Side-chain replacements in a nanobody directed against Cas2

The surface covered by the nanobody was a largely helical face of the CRISPR-associated protein Cas2 from Gammaproteobacteria. Alanines, leucines and a loop tyrosine lay there among polar side chains and accessible backbone groups, with charged residues nearby.

Target sequence: MNNLFISYDLNSPGQDYTKTHEAIKSLGDWAKVQKSLWYLKSQYSELQVKNTLWAAMDRNDSLIVVNATTNCAAWEGLAHPDVSQFIIDEWSK

Starting nanobody (VHH) sequence: QVQLQESGGGLVQAGGSLRLSCAASGSISNDDVMTWYRQAPGKQREWVATMTPNGLIIYASSVEGRFTLSRDNAKNTVYLQMNSLKPEDTAVYYCNLVEGYDKYWGQGTQVTVSS

Folding the sequences together gives this model.
Amino acid sequence: MNNLFISYDLNSPGQDYTKTHEAIKSLGDWAKVQKSLWYLKSQYSELQVKNTLWAAMDRNDSLIVVNATTNCAAWEGLAHPDVSQFIIDEWSK
Amino acid sequence: QVQLQESGGGLVQAGGSLRLSCAASGSISNDDVMTWYRQAPGKQREWVATMTPNGLIIYASSVEGRFTLSRDNAKNTVYLQMNSLKPEDTAVYYCNLVEGYDKYWGQGTQVTVSS
């Protein structure tokens, strides 16, 4: 079982994100910690959860899923390519 | 490498039905994410339906109640049953498979709904 944190920015005003929330709740035992931050206890990996949620999200949104159990993360749509590269470079140090 | 082939598109009158197929060249795992998207001329790609790893199916609001996603693991095929079709459903429909970090797309199948 994985301890996951899910964070997103939703950048399409008026877009219905109900299906994204439904997917989070279906993937395990959950708590909504903040407006855009969830805890999820799940049998699924950060990558499986990211792939599931991102499928229904808009390309101008952002999503990060952190696996506190495995020390891994998966993400989409971060603000700049430099941010993604910085995280990649620093994570394994 | 997984190859995806969509089929079943065509011309249909409003109110009609079509069933789209997405056949994969290899085994589809329950851990994979299968999604249908569509793109009408001059519009951005629109999400239609996703099958999650736990077997939950989520639909876009514009198609919920009319479209049904299913899979046949023995044939490595995913189906999109489209009922009560409307002219606004006219688009090229694309099948997408995400397997870990790898994303695979089919070439698309045209659906045209005449009024």

Residues are numbered sequentially along each chain, without an antibody numbering scheme. All structures and binding effects described here were computed, and none was measured.

In the starting model, the binder's CDR1 lay against target Q48, N51 and T52, while CDR2 covered target S26, Y44, T52 and A55. CDR3 reached target L47, N51 and E76, and the framework met target K19, A55 and A56. Each trial applied replacements to the current lead, meaning the best design so far, which was initially the starting sequence.

1. Together, D31->N, L56->R and K103->E were predicted to reduce binding greatly relative to the current lead. Binder D31 had hydrogen-bonded to target Q48, L56 had rested on target S26, and K103 had formed a salt bridge with target E76. The variant could not be placed reliably. Glutamate facing target E76 may have been repelled, but its effect was not isolated.

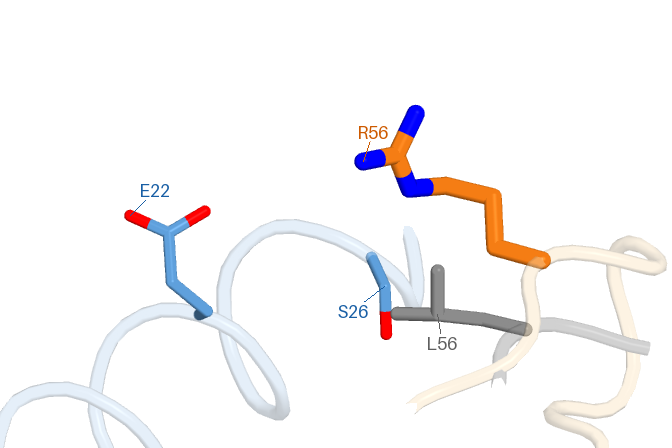
Binder L56->R beside target E22 and S26, with the old side chain gray, the new one orange and target residues blue. Only one of the repeated predictions is pictured each time, with dashes for its possible hydrogen bonds; the description keeps to bonds found in a majority of the models.

2. With T52->N and V98->F applied, modelled binding was much weaker. Binder T52 had packed against target T52, and binder V98 against target N51. No dependable arrangement emerged for the variant, so crowding by the larger phenylalanine remained only a possible explanation.

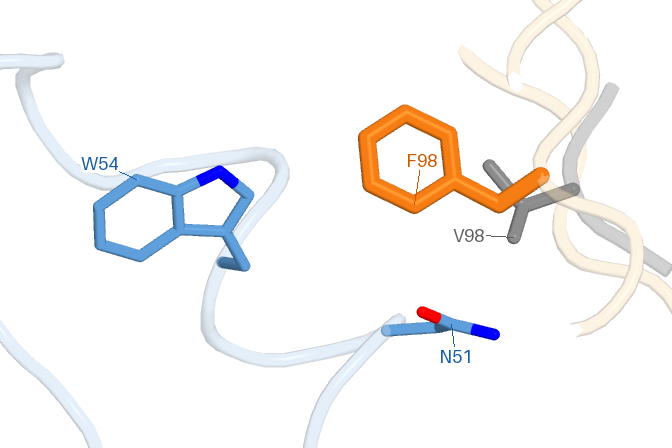
Binder V98->F with target N51 and W54.

3. K103->R was likely a major setback. The binder's lysine had paired with target E76 while lying close to the like charge of target K50. Arginine retains the positive charge, but its broader guanidinium group may have fitted this mixed environment poorly. The variant's position was too uncertain to confirm this.

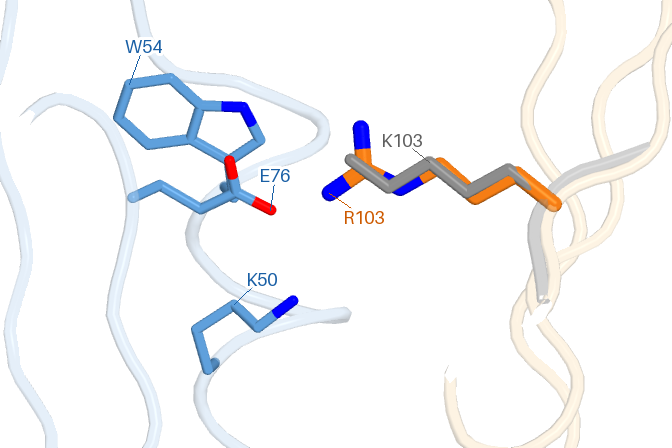
Binder K103->R, laid onto the earlier design's pose, with target K50, W54 and E76.

4. The net result of D31->N, T35->I and I58->T was far poorer predicted binding. Binder D31 had bonded to target Q48, whereas T35 had only grazed target A55, and I58 target K19 and A23. With no trustworthy model of the new interface, these modest contacts did not explain so large a loss.

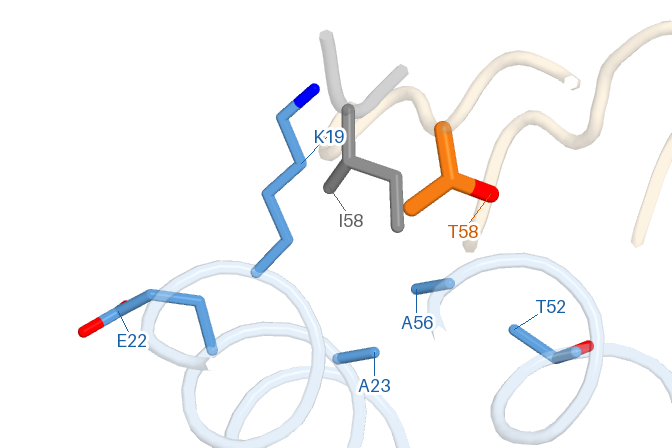
Binder I58->T among target K19, E22, A23, T52 and A56.

5. The variant carrying L56->R, E99->T and K103->E lost much of its computed affinity. Binder E99 had lacked a steady partner, but the other replacements again removed the leucine beside target S26 and reversed the charge facing target E76. No binding mode was resolved. The replacements shared with trial 1 were plausible, though unproven, causes.

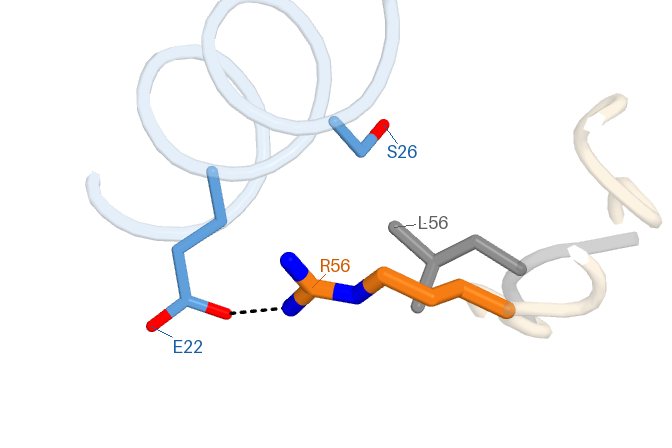
Binder L56->R near target E22 and S26.

6. Y59->W, V98->E and K103->Q were expected to make the nanobody bind far worse. Binder Y59 had brushed target K19, V98 had lain against target N51, and K103 had paired with target E76. The new contacts could not be established, although glutamine cannot form a salt bridge, and glutamate may have been costly to bury in place of valine.

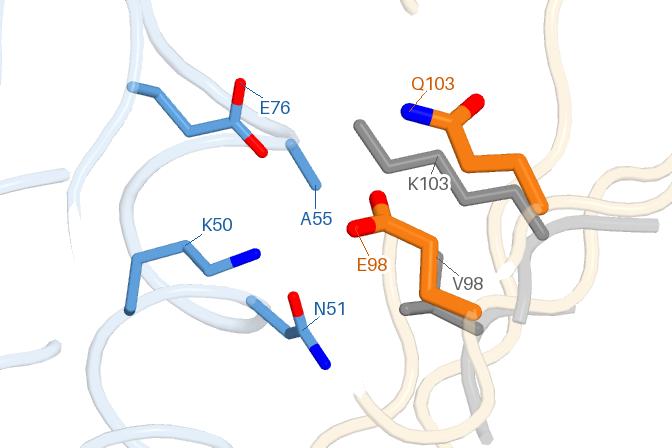
Binder V98->E and K103->Q with target K50, N51, A55 and E76.

7. The predicted effect of T35->Y and T50->E was to reduce binding sharply. Both binder threonines had faced target A55, T50 closely and T35 marginally. An alanine offers no compensation for a buried charge, and there may have been little room for a ring, but the variant had no reliable placement against which to test either idea.

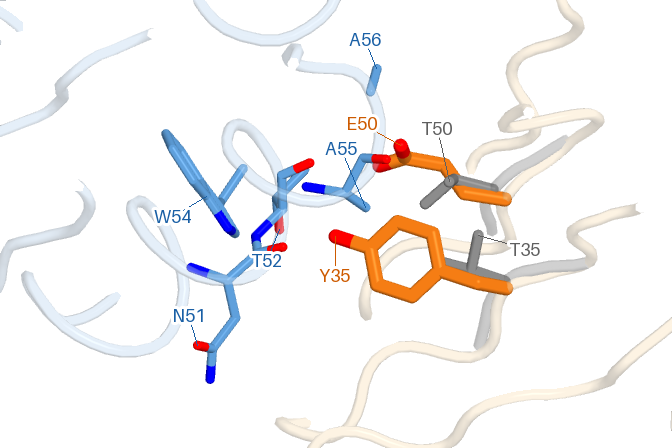
Binder T35->Y and T50->E, laid onto the earlier design's pose, with target N51, T52, W54, A55 and A56.

8. With G100->E and Y101->S in place, computed binding was greatly diminished. The backbone of binder G100 had hydrogen-bonded to target N51, and binder Y101 had covered target L47. The variant's orientation was undetermined. Losing glycine's conformational freedom, the aromatic surface, or both could have unsettled CDR3.

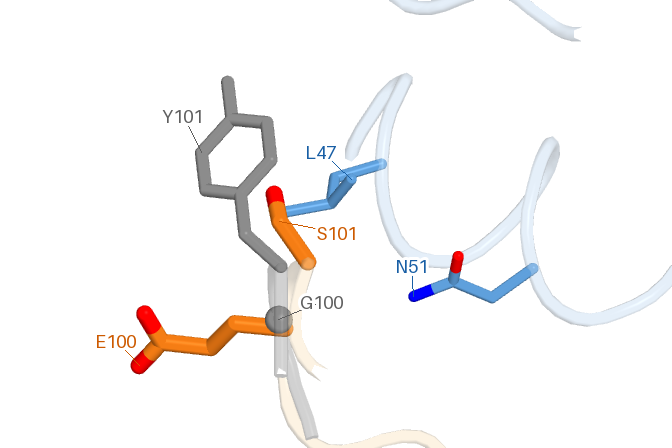
Binder G100->E and Y101->S, superimposed on the earlier design's pose, with target L47 and N51.

9. P53->W was, by prediction, a severe setback. This CDR2 proline had nestled against target Y44 and T52. Tryptophan was perhaps too bulky for that space, although no credible complex was obtained to show it.

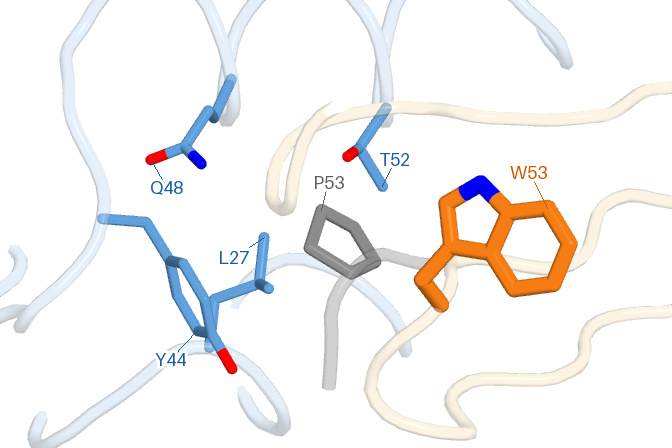
Binder P53->W, laid onto the earlier design's pose, with target L27, Y44, Q48 and T52.

10. For V33->N, T52->P and K103->Y, the outcome was poorer modelled binding. Binder V33 had packed against target N51 and T52, binder T52 against target T52, and K103 had bridged to target E76. The variant's contacts were uncertain, leaving added polarity, a constrained backbone and the lost charge as inseparable possibilities. The starting design remained the current lead.

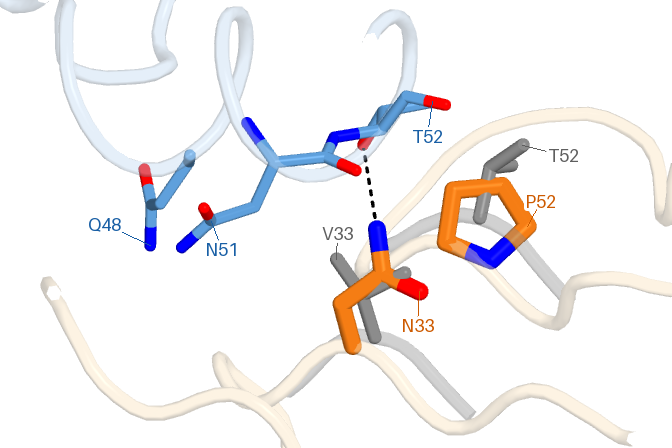
Binder V33->N and T52->P with target Q48, N51 and T52.

11. The variant combining D31->I, T52->L and N54->L gained predicted affinity and became the current lead. Binder I31 gave up the hydrogen bond to target Q48 and found no steady partner, but neighbouring D32 now packed against that glutamine and bonded to target N51. Binder L52 reached target Y44 as well as target T52. Binder L54 lay against target Q43 and Y44, without the former hydrogen bonds to target S26 and Y44. Elsewhere, binder Y37 gained packing against target A55, while binder P53 lost its packing. Broader nonpolar contact around target Y44 may have helped, but no replacement could be credited alone.

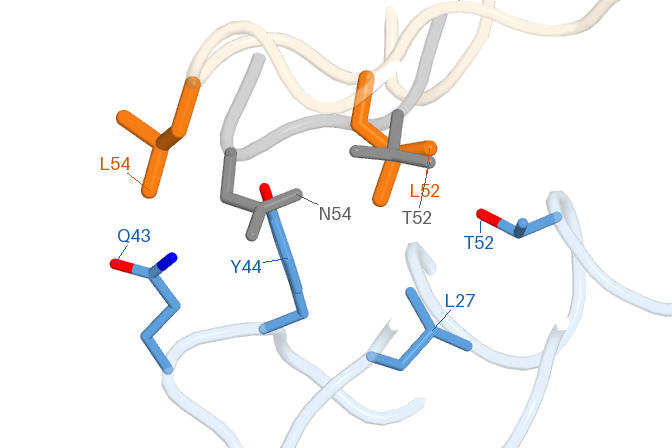
Binder N54->L and T52->L, with the old binder laid onto the new pose, beside target L27, Q43, Y44 and T52.

12. L56->I made the nanobody bind far worse in the model. In the current lead, binder L56 spanned target S26, L27 and Y44, whereas isoleucine reached only L27. Binder D32 also lost its hold on target Q48 and N51, and V33 its packing against target T52. Because the isomers are similarly hydrophobic, side-chain shape was the probable cause.

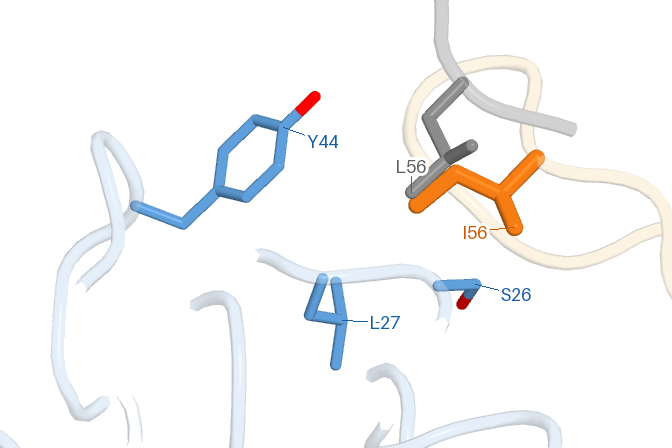
Binder L56->I with target S26, L27 and Y44.

13. Relative to the current lead, L52->I with I58->M reduced predicted binding. Binder I52 kept contact with target T52 but lost target Y44, while M58 packed against target A23 as isoleucine had. Binder D32 and L54 no longer packed against target Q48 and Q43, respectively, and the backbone bond from binder G100 to target K50 disappeared. The contacts pointed toward position 52, without excluding a contribution from methionine.

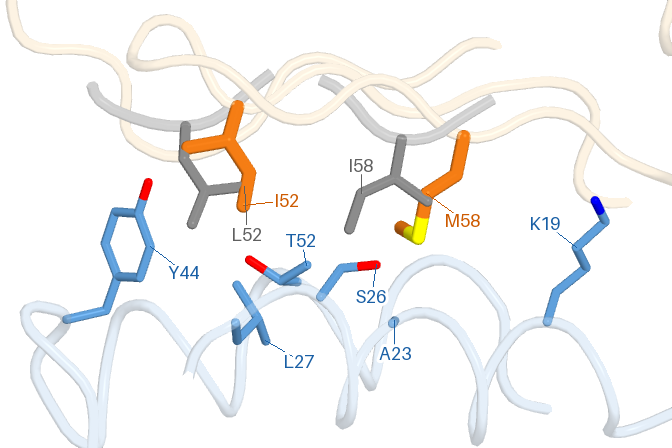
Binder L52->I and I58->M with target K19, A23, S26, L27, Y44 and T52.

14. With L56->S applied, binding was expected to fall steeply. The small, polar serine made no steady contact where leucine had covered target S26, L27 and Y44. Binder W47 also lost its packing against target A55, and binder G100 and Y101 their contacts with target K50. Taken with trial 12, this suggested that the site favored both leucine's reach and its shape.

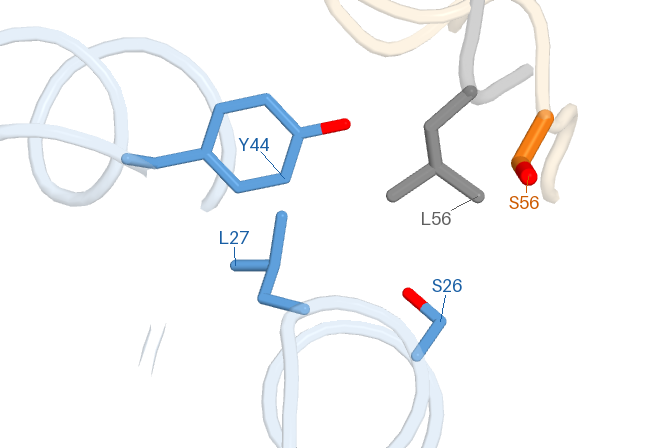
Binder L56->S with target S26, L27 and Y44.

15. V33->I with G100->R was likely a large step backward. Binder I33 packed against target Q48 and N51 instead of N51 and T52. Binder R100 only skimmed target L47 and N51, losing glycine's backbone bonds to target K50 and N51. Binder D32 lost its bond to target N51, Y101 lost its contacts with target K50 and W75, and K103 approached the like charge of target K50. Added bulk may have displaced both loops along this helix.

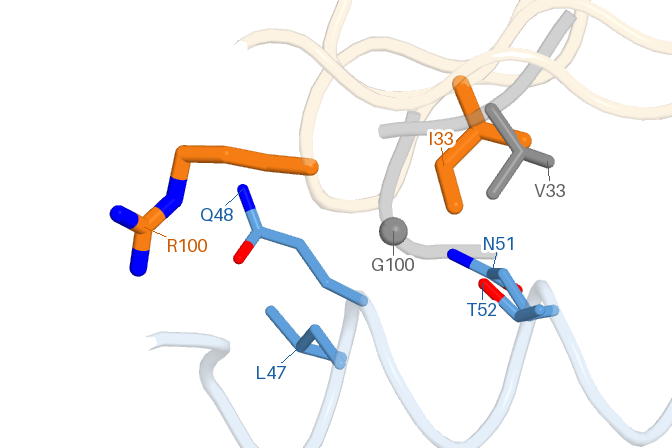
Binder V33->I and G100->R with target L47, Q48, N51 and T52.

16. The result for T50->V, P53->T and L54->Y was much poorer computed binding. Binder T50 and P53 had made only glancing contact with target A55 and Q48, respectively, while L54 had rested on target Q43 and Y44. The variant could not be positioned with confidence, and the earlier contacts did not identify a cause.

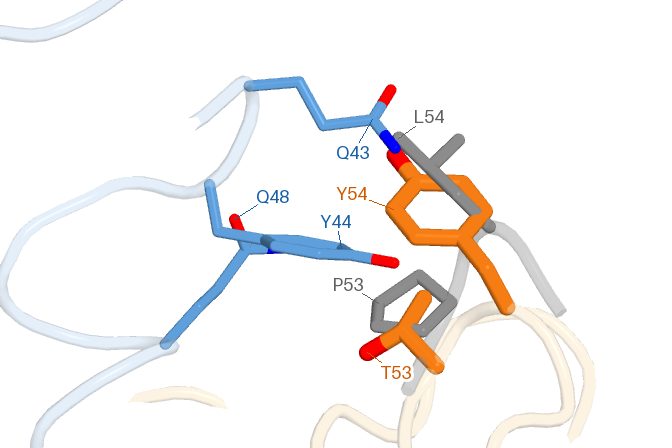
Binder L54->Y and P53->T with target Q43, Y44 and Q48.

17. The L54->N variant gained modelled affinity and became the current lead, retaining I31 and L52. The restored asparagine hydrogen-bonded to both the backbone and side chain of target S26 while still packing against target Y44. The binder shifted: its D32 bonded to target Q48, P53 regained target Y44, and L52 exchanged target Y44 for A23, while Y37 and W47 lost packing against target A55. A polar amide thus appeared to suit this position better than leucine, implying that the gain in trial 11 had come from I31, L52 or both.

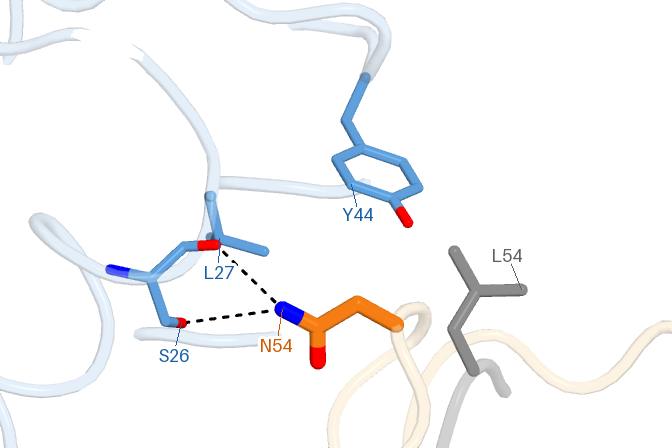
Binder L54->N, with the old binder laid onto the new pose, beside target S26, L27 and Y44.

18. V33->G and P53->V were predicted to make the nanobody bind better, and both were kept. Binder G33 surrendered valine's packing against target N51 and T52, only brushing the latter. Binder V53 preserved proline's packing against target Y44 and T52 and added a backbone hydrogen bond to that threonine, plausibly because valine has the amide hydrogen that proline lacks. Binder D32 traded its bond to target Q48 for a backbone bond to target T52 and packing against target N51. Binder N54 gained target L27, while L52 lost target T52. Glycine may have let the loops settle closer, although neither replacement was tested alone.

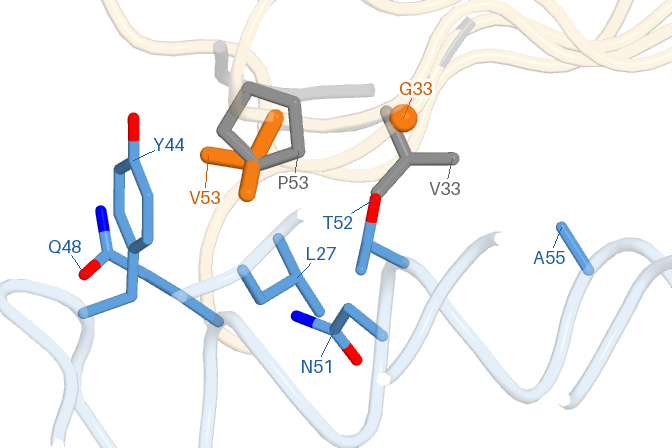
Binder P53->V and V33->G with target L27, Y44, Q48, N51, T52 and A55.

The best design overall was that of trial 18. It differed from the start by D31->I, V33->G, T52->L and P53->V, had a confidently modelled interface, and was predicted to bind far better.

Final sequence: QVQLQESGGGLVQAGGSLRLSCAASGSISNIDGMTWYRQAPGKQREWVATMLVNGLIIYASSVEGRFTLSRDNAKNTVYLQMNSLKPEDTAVYYCNLVEGYDKYWGQGTQVTVSS

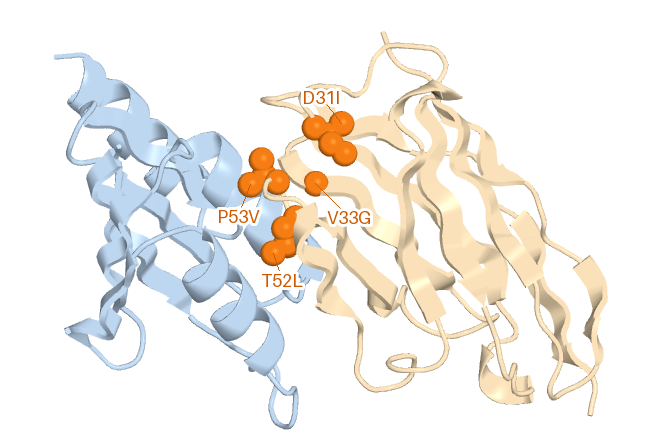
The whole final complex, with the target pale blue, the binder pale orange and the side chains that differ from the start shown as orange spheres.

The predictions favored a binder that combined compact packing with hydrogen bonds around target S26, Y44, N51 and T52. In CDR2, this meant leucine at 52 against target A23, valine at 53 against target Y44 and T52 with its backbone free to bond, and asparagine at 54 for target S26. Of these, only asparagine was supported by an isolated replacement. In CDR1, the favored combination placed D32 against target Q48, N51 and T52, flanked by isoleucine at 31 and glycine at 33. Leucine at binder position 56 was strongly preferred to isoleucine or serine when tested, although it was not among the principal final contacts.

The rest of the predicted interface drew on residues retained from the start. In CDR3, nonpolar V98 and the G100 backbone met target N51, aromatic Y101 covered target L47, and K103 paired with target E76. Binder Y37 bonded to the backbone of target A55, and binder W47 packed against target K19 and A56. Target K19 was further held by the backbone of binder Y59 and a salt bridge from binder E64.

The predictions argued against tryptophan at binder position 53 and against exchanging K103, even for arginine. Less directly, because they were tried only in combinations, they disfavored larger or charged side chains at binder positions 35, 50, 98 and 100. Chemical similarity was a poor guide on this surface, where modelled binding appeared to depend on exact side-chain shape and on access to backbone hydrogen bonds.